# Substitutions in an antibody Fv against RelE/StbE

Target, the Desulfovibrio mRNA interferase RelE/StbE: MLKRRVTKDADKAIDKMPDKQFCQIYDAMEALRVNPEPEDSKELISNIRPKRRRKDIGEYRIIYWYDDECLYIDVIGKRNDKEVYKQAKRKGII

Starting Fv: VH: QVHLEESGGGLVKPGGSLRLSCVASGFTLSDNSMSWIRQAPGKGLEWLSYINDERGPKSNADSMKGRFTISRDNARSSLYLQVHSLRVEDTAVYYCARGPGRGSPSSMRYDHWGQGTLVTVSS VL: QSALTQPPSASGTPGQRVTISCSGSSSDVESKRKHWYQQLPGTAPKLLIYSNFFRRSGVPDRFSGSRSGTSASLAISGLRSEDEADYYCAARLSNNNPYVFGTGTKVTVL

The predicted pose of the binder on its target:
Amino acid sequence: MLKRRVTKDADKAIDKMPDKQFCQIYDAMEALRVNPEPEDSKELISNIRPKRRRKDIGEYRIIYWYDDECLYIDVIGKRNDKEVYKQAKRKGII
Amino acid sequence: QVHLEESGGGLVKPGGSLRLSCVASGFTLSDNSMSWIRQAPGKGLEWLSYINDERGPKSNADSMKGRFTISRDNARSSLYLQVHSLRVEDTAVYYCARGPGRGSPSSMRYDHWGQGTLVTVSS
Amino acid sequence: QSALTQPPSASGTPGQRVTISCSGSSSDVESKRKHWYQQLPGTAPKLLIYSNFFRRSGVPDRFSGSRSGTSASLAISGLRSEDEADYYCAARLSNNNPYVFGTGTKVTVL
Repeated sequence: MLKRRVTKDADKAIDKMPDKQFCQIYDAMEALRVNPEPEDSKELISNIRPKRRRKDIGEYRIIYWYDDECLYIDVIGKRNDKEVYKQAKRKGII
Repeated sequence: QVHLEESGGGLVKPGGSLRLSCVASGFTLSDNSMSWIRQAPGKGLEWLSYINDERGPKSNADSMKGRFTISRDNARSSLYLQVHSLRVEDTAVYYCARGPGRGSPSSMRYDHWGQGTLVTVSS
Repeated sequence: QSALTQPPSASGTPGQRVTISCSGSSSDVESKRKHWYQQLPGTAPKLLIYSNFFRRSGVPDRFSGSRSGTSASLAISGLRSEDEADYYCAARLSNNNPYVFGTGTKVTVL
């Protein structure tokens, strides 16, 4: 099971979620620690390394990557809100 | 450095009243929700009341049994708990605690606490 | 009668792992994120873990939090004598009372 690191931006996004959505996101992150490439995840199209993946949970999207030891949660935001991709661009991950 | 310091506790007879004070430093009091929490000797923590930050809806604490009223004075960086009609079971250490600022309504938690002020209600 | 129930005590020897559970009285309470506080003897509580798993800055990494199924848990690995304290979980409840503390757990280091 991978370790977990969450960025400050993702921490702030989690703080604003209602509890029901938080529990769904929490469970998804735990599942990603066991299997970081589930069938319903996708690799992002980008020249930036390491390559990031996305995983959708309800109306939320997790942008993440992983190595042999750790799962890195870069951005969490609503799928239909451009904020997820604005944050990813600002961080230089796409 | 966030610091909270309670005062105003002491020995009081049943039926009496006290005003507890909490002086805040190291942050702007009006930016955060604030709460009073108490602990009777040898017992667990009991949440009493809260007051929202300045920019959120102003709500007074739930008056516990109609006897407690929370308020703040931002100019003095102070939070207050007015307690009336005190009973022996109100004997406790009373803590003030800093809650979240604007924009974190779902993740309520108390990241800073004072050291408490003891209220003893006895004949 | 707290909506959050904890075992009254837990114990271990130095270096062991101690786990404290926090259970809700209903599915609604169980769905709320949990926070953990440490209260050393004679002192005010301190926030350790928020939103089930985030460690507050300055808290040693031997303290960890999780949720599984219907409960939240605090784990202390590498138990040390200074960990002897009371531990409380807490949650915001949406109706009538916005915050509740668990019943508390006294951790003893043997």

The target site was mostly helical, combining acids (Asp11, Asp15, Asp19, Asp27) with hydrophobic side chains (Ile14, Phe22, Tyr26, Met29, and Val6 from a strand). All structures and binding outcomes here were computed, not measured.

Numbering is sequential along each chain. Antibody residues are marked heavy or light; unmarked residues are the target's. Each round modified the incumbent, the best design so far.

## Round 1: light Arg33→Gly

Light Arg33, in CDR-L1, formed a salt bridge and backbone hydrogen bond with Asp19, hydrogen-bonded to the Ile14 and Met17 backbones, and rested against Phe22. With glycine, predicted binding moved sharply downward. The complex could not be modelled confidently, probably because glycine retained none of those side-chain links.

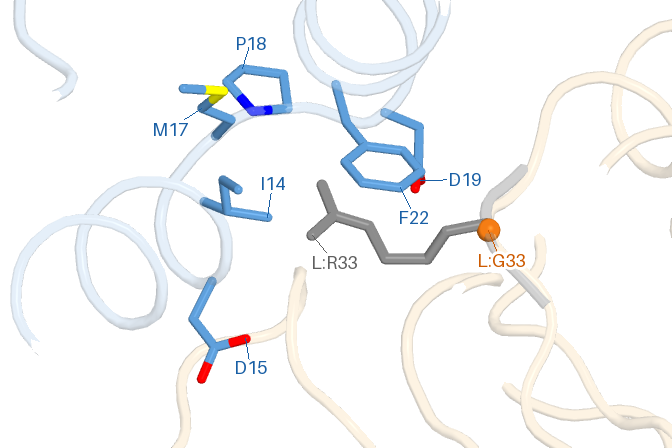
Light Arg33→Gly overlaid on the earlier pose near Ile14, Met17, Asp19 and Phe22, with the old side chain gray, the new orange and target residues blue. Each close-up shows one of several predicted models, with close polar atoms joined by dashes; the text counts only contacts that most of the models share.

## Round 2: light Lys32→Ser/light Phe54→Ser

Light Lys32 (CDR-L1) lay against Asp19, and light Phe54 (CDR-L2) against Val6, Asp11 and Ile14. Versus the incumbent, this variant was predicted to be the weaker binder. Light Ser32 hydrogen-bonded to Asp19, while light Ser54 only grazed Asp11. Lost hydrophobic contact was a plausible cause, but the pair could not separate the two effects.

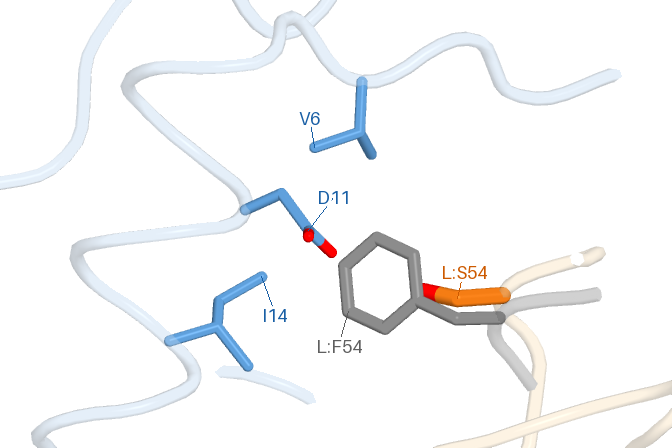
Light Phe54→Ser with Val6, Asp11 and Ile14.

## Round 3: light Lys32→Ala

Alanine replaced the lysine bordering Asp19. The computed call was no real difference. Alanine scarcely reached Asp19, suggesting that the lysine's contact and charge had added little.

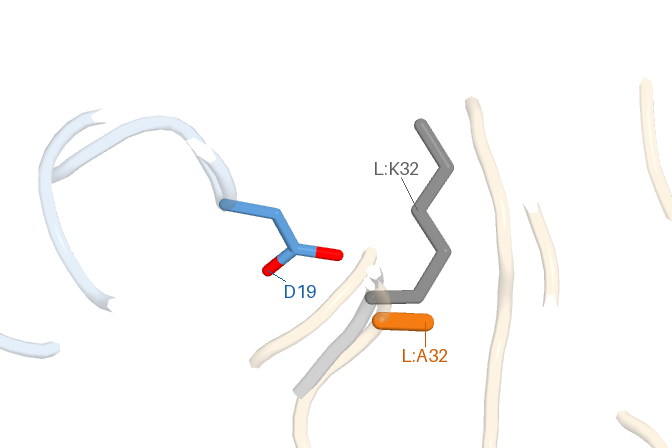
Light Lys32→Ala with Asp19.

## Round 4: light Tyr50→Phe

Light Tyr50, a framework residue, sat against Asp11 and hydrogen-bonded to it. The mutant's predicted binding was greatly diminished, and no reliable pose emerged. Phenylalanine lacks only the hydroxyl, so that hydrogen bond was probably essential.

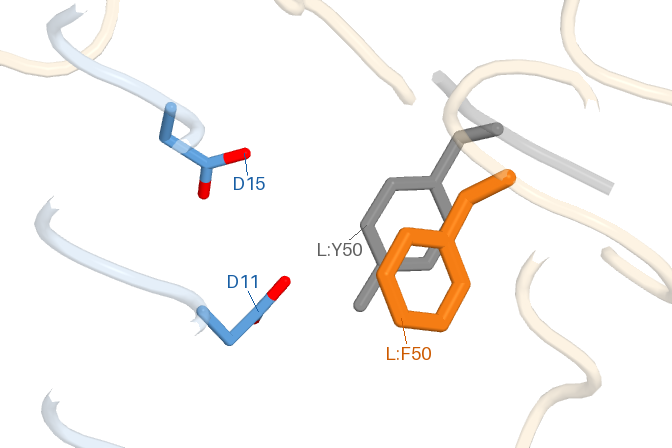
Light Tyr50→Phe with Asp11 and Asp15.

## Round 5: heavy Arg109→Tyr

Heavy Arg109, in CDR-H3, formed a salt bridge with Asp15. Swapping in tyrosine left a much weaker predicted binder. Tyrosine still contacted and hydrogen-bonded to Asp15, but a neutral donor apparently could not replace the charge pair.

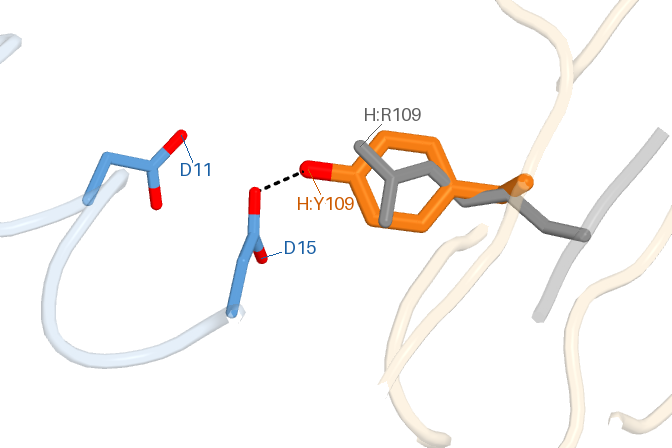
Heavy Arg109→Tyr with Asp11 and Asp15.

## Round 6: light Ser31→Asp

Light Ser31, in CDR-L1, only brushed Asp19 and Cys23. Against the incumbent, aspartate was predicted to make a far poorer binder. The pose became uncertain. A carboxylate near Asp19 may have been repelled, or too large for the space.

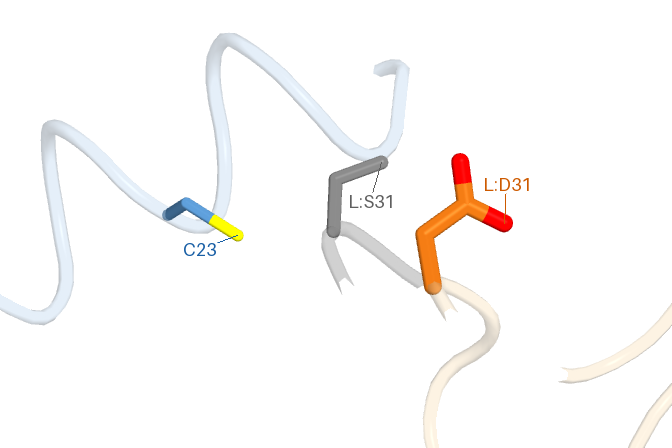
Light Ser31→Asp with Cys23.

## Round 7: heavy Arg109→Met

Methionine replaced the arginine paired with Asp15. Predicted binding went steeply downward. Long but uncharged, methionine kept no lasting target contact, which again pointed to a need for positive charge.

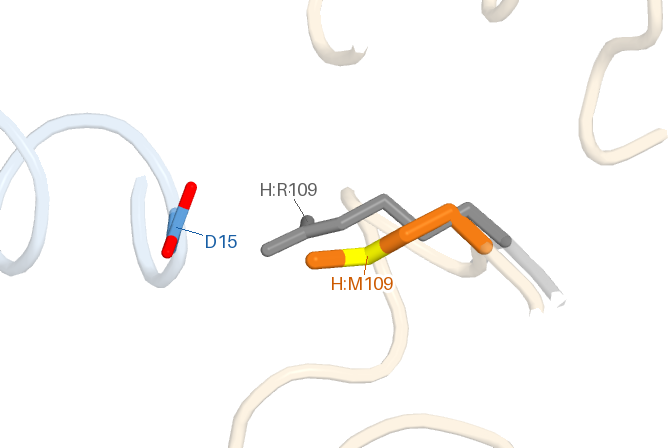
Heavy Arg109→Met with Asp15.

## Round 8: light Ser31→Tyr/light Tyr50→Phe

The serine had skimmed Asp19 and Cys23, and the tyrosine had hydrogen-bonded to Asp11. This variant was predicted to bind far more weakly than the incumbent, with no trustworthy pose. Light Tyr50→Phe had done the same alone, so light Tyr31 offered no evident rescue, and its own effect remained unknown.

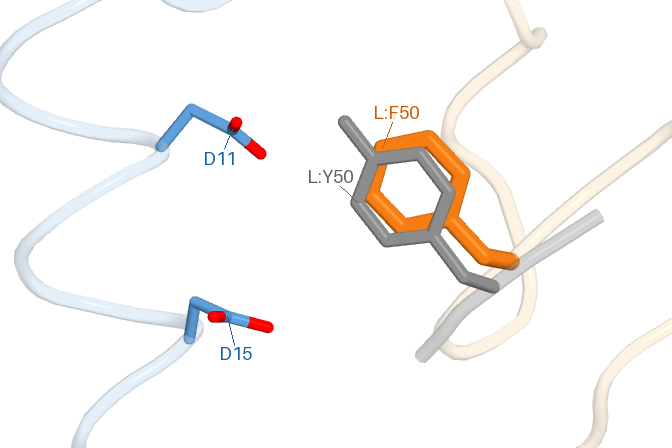
Light Tyr50→Phe, from the paired substitution, with Asp11 and Asp15.

## Round 9: light Phe54→Ser

The ring covering Val6, Asp11 and Ile14 was replaced again, this time alone. The computed call was much worse. Serine hydrogen-bonded to Asp11 but left Val6 and Ile14, probably a poor trade. The milder loss in round 2 suggested that light Ser32 had partly compensated there.

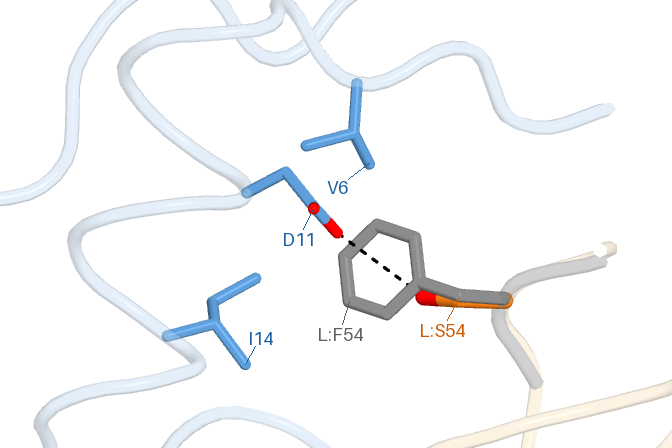
Light Phe54→Ser with Val6, Asp11 and Ile14.

## Round 10: light Asn52→Leu

Light Asn52, in CDR-L2, rested against Phe22. The mutant's predicted binding was enhanced, and it became the incumbent. Leucine reached both Phe22 and Tyr26, although light Ser51 lost its Phe22 contact. A nonpolar side chain probably suited the two aromatic rings better than an amide.

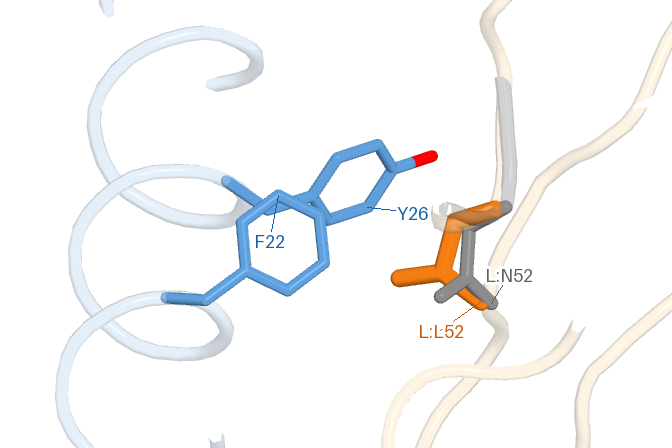
Light Asn52→Leu with Phe22 and Tyr26.

## Round 11: heavy Pro57→Thr

Heavy Pro57, in CDR-H2, had no consistent target contact. Swapping in threonine left an about equally good predicted binder. Threonine also stayed clear of the target, which likely explained the indifference, and it was not kept.

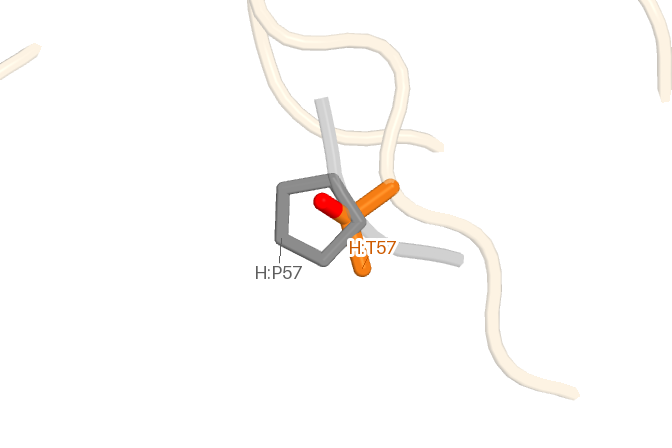
Heavy Pro57→Thr, with no target residue close enough to draw.

## Round 12: heavy Ser104→Asn

Heavy Ser104, in CDR-H3, made glancing contact with Asp15. Against the incumbent, predicted binding was essentially unchanged. Asparagine brushed Asp15 and Lys16, apparently too lightly to matter, and the incumbent stood.

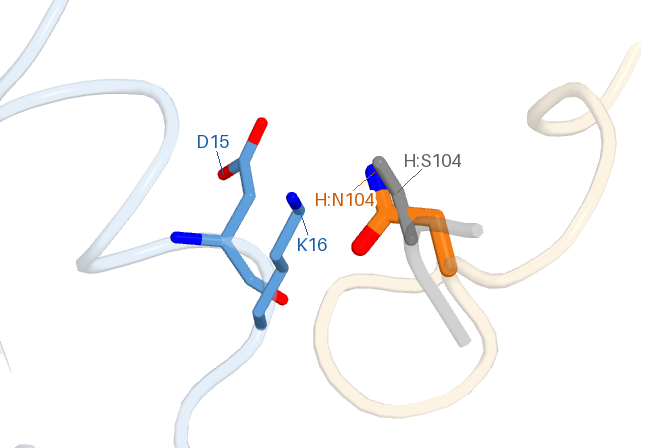
Heavy Ser104→Asn with Asp15 and Lys16.

## Round 13: light Arg33→Ile

Isoleucine replaced the arginine that linked Ile14, Met17, Asp19 and Phe22. Predicted binding turned sharply downward, and no dependable pose was found. Hydrophobic bulk served no better than glycine, implying that the position needed arginine's charge and hydrogen-bond donors.

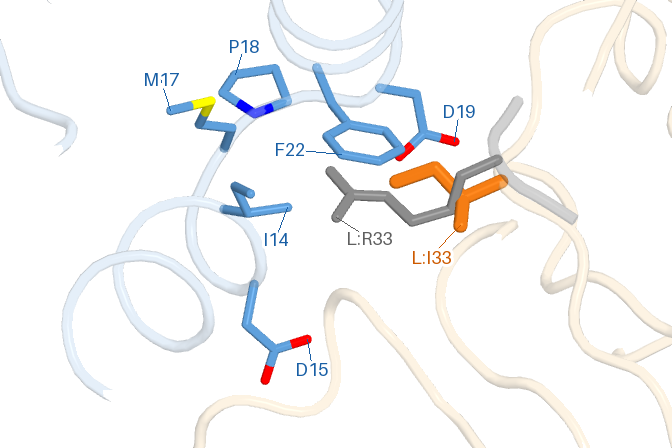
Light Arg33→Ile with Ile14, Met17, Asp19 and Phe22.

## Round 14: heavy Ser104→Asn/light Phe54→Leu

The serine had grazed Asp15, and the phenylalanine had covered Val6, Asp11 and Ile14. Versus the incumbent, this variant was predicted to be the stronger binder, and both substitutions were carried forward.

Heavy Asn104 again brushed Asp15 and Lys16. Light Leu54 held Val6 and Ile14 without pressing on Asp11, and light Ser51 regained Phe22. Since the asparagine alone had been neutral, leucine was the likelier source of the gain, perhaps by keeping hydrophobic contact while giving the acid room. A joint effect remained possible.

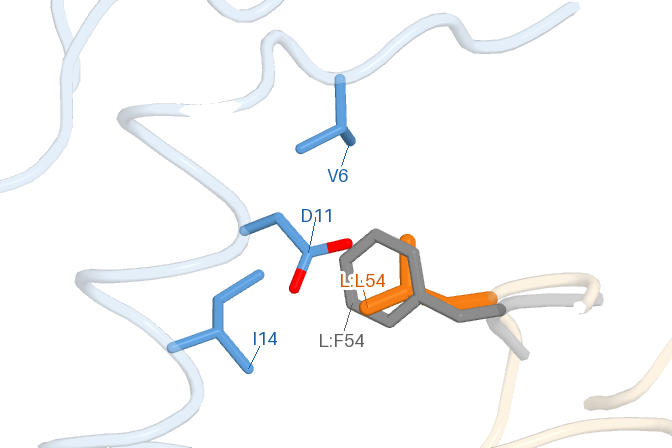
Light Phe54→Leu with Val6, Asp11 and Ile14.

## Round 15: light Leu54→Tyr

Tyrosine replaced the leucine nestled against Val6 and Ile14. The computed call was worse, so leucine stayed. Tyrosine kept Ile14, lost Val6, and lay against Asp11 with a hydrogen bond. Meanwhile light Tyr50 lost Asp11 altogether, and heavy Ser107 lost Asp15. The new hydroxyl seemed to displace an existing partner of Asp11 rather than add one.

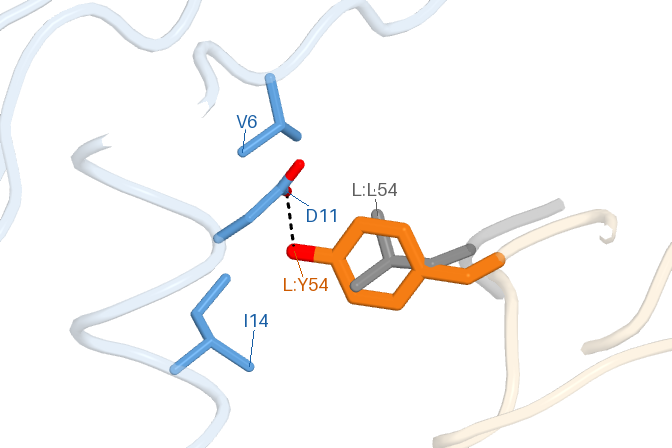
Light Leu54→Tyr with Val6, Asp11 and Ile14.

## Round 16: light Phe53→Leu

Light Phe53, in CDR-L2, spanned Arg4, Val6, Ile14, Phe22, Tyr26 and Met29. The mutant's predicted binding was greatly diminished, and the incumbent stood. Leucine retained only Arg4, Phe22 and Tyr26, and was probably too small to fill the pocket.

Nearby, light Lys32 lost Asp19 and light Ser51 lost Phe22. Light Arg33 gained a hydrogen bond to the Pro18 backbone and light Leu54 met Asp11, evidently without making up the loss.

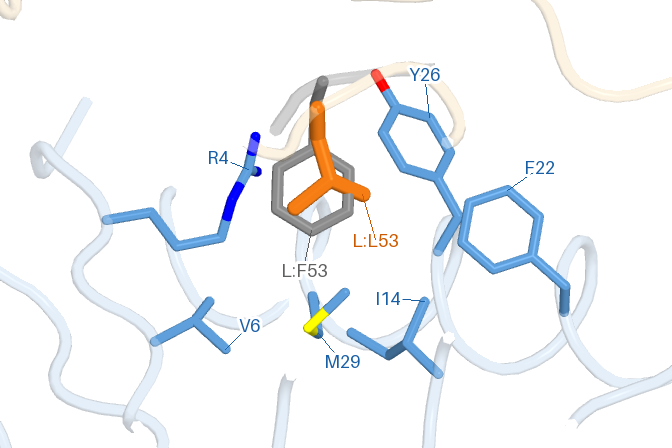
Light Phe53→Leu with Arg4, Val6, Ile14, Phe22, Tyr26 and Met29.

## Final design and the target's preferences

The best design came from round 14 and carried light Asn52→Leu/light Phe54→Leu/heavy Ser104→Asn. It was predicted to bind far better than the start, with a confidently modelled interface.

Final Fv: VH: QVHLEESGGGLVKPGGSLRLSCVASGFTLSDNSMSWIRQAPGKGLEWLSYINDERGPKSNADSMKGRFTISRDNARSSLYLQVHSLRVEDTAVYYCARGPGRGNPSSMRYDHWGQGTLVTVSS VL: QSALTQPPSASGTPGQRVTISCSGSSSDVESKRKHWYQQLPGTAPKLLIYSLFLRRSGVPDRFSGSRSGTSASLAISGLRSEDEADYYCAARLSNNNPYVFGTGTKVTVL

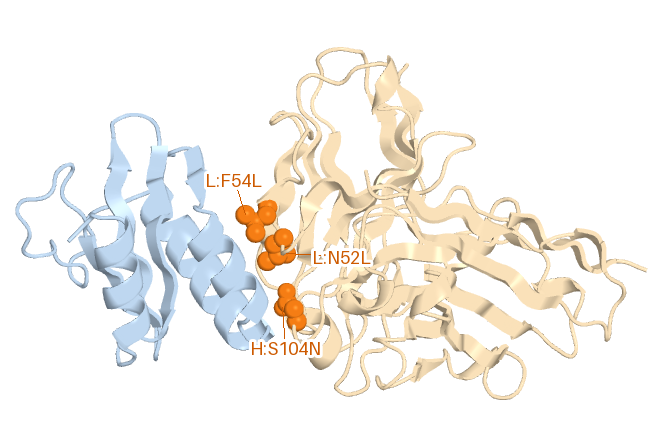
The final complex, with the target pale blue, the binder pale orange and side chains that differ from the start as orange spheres.

The predictions favored a specific partner for each acid: light Arg33 for Asp19 and the nearby backbone, heavy Arg109 for Asp15, and the light Tyr50 hydroxyl for Asp11. Heavy Ser107 also hydrogen-bonded to Asp15, and light Arg67 formed a salt bridge with Asp27, but neither was varied.

On the hydrophobic patch, they favored CDR-L2 side chains sized to each spot: light Leu52 against Phe22 and Tyr26, aromatic light Phe53 in the broad pocket, and light Leu54 over Val6 and Ile14. Light 32, heavy 57 and heavy 104 tolerated the single substitutions tried.

They disfavored neutral replacements for either tested arginine, removal of the light Tyr50 hydroxyl, an acid at light 31, a smaller side chain at light 53, and trading hydrophobic contact at light 54 for a hydrogen bond to Asp11.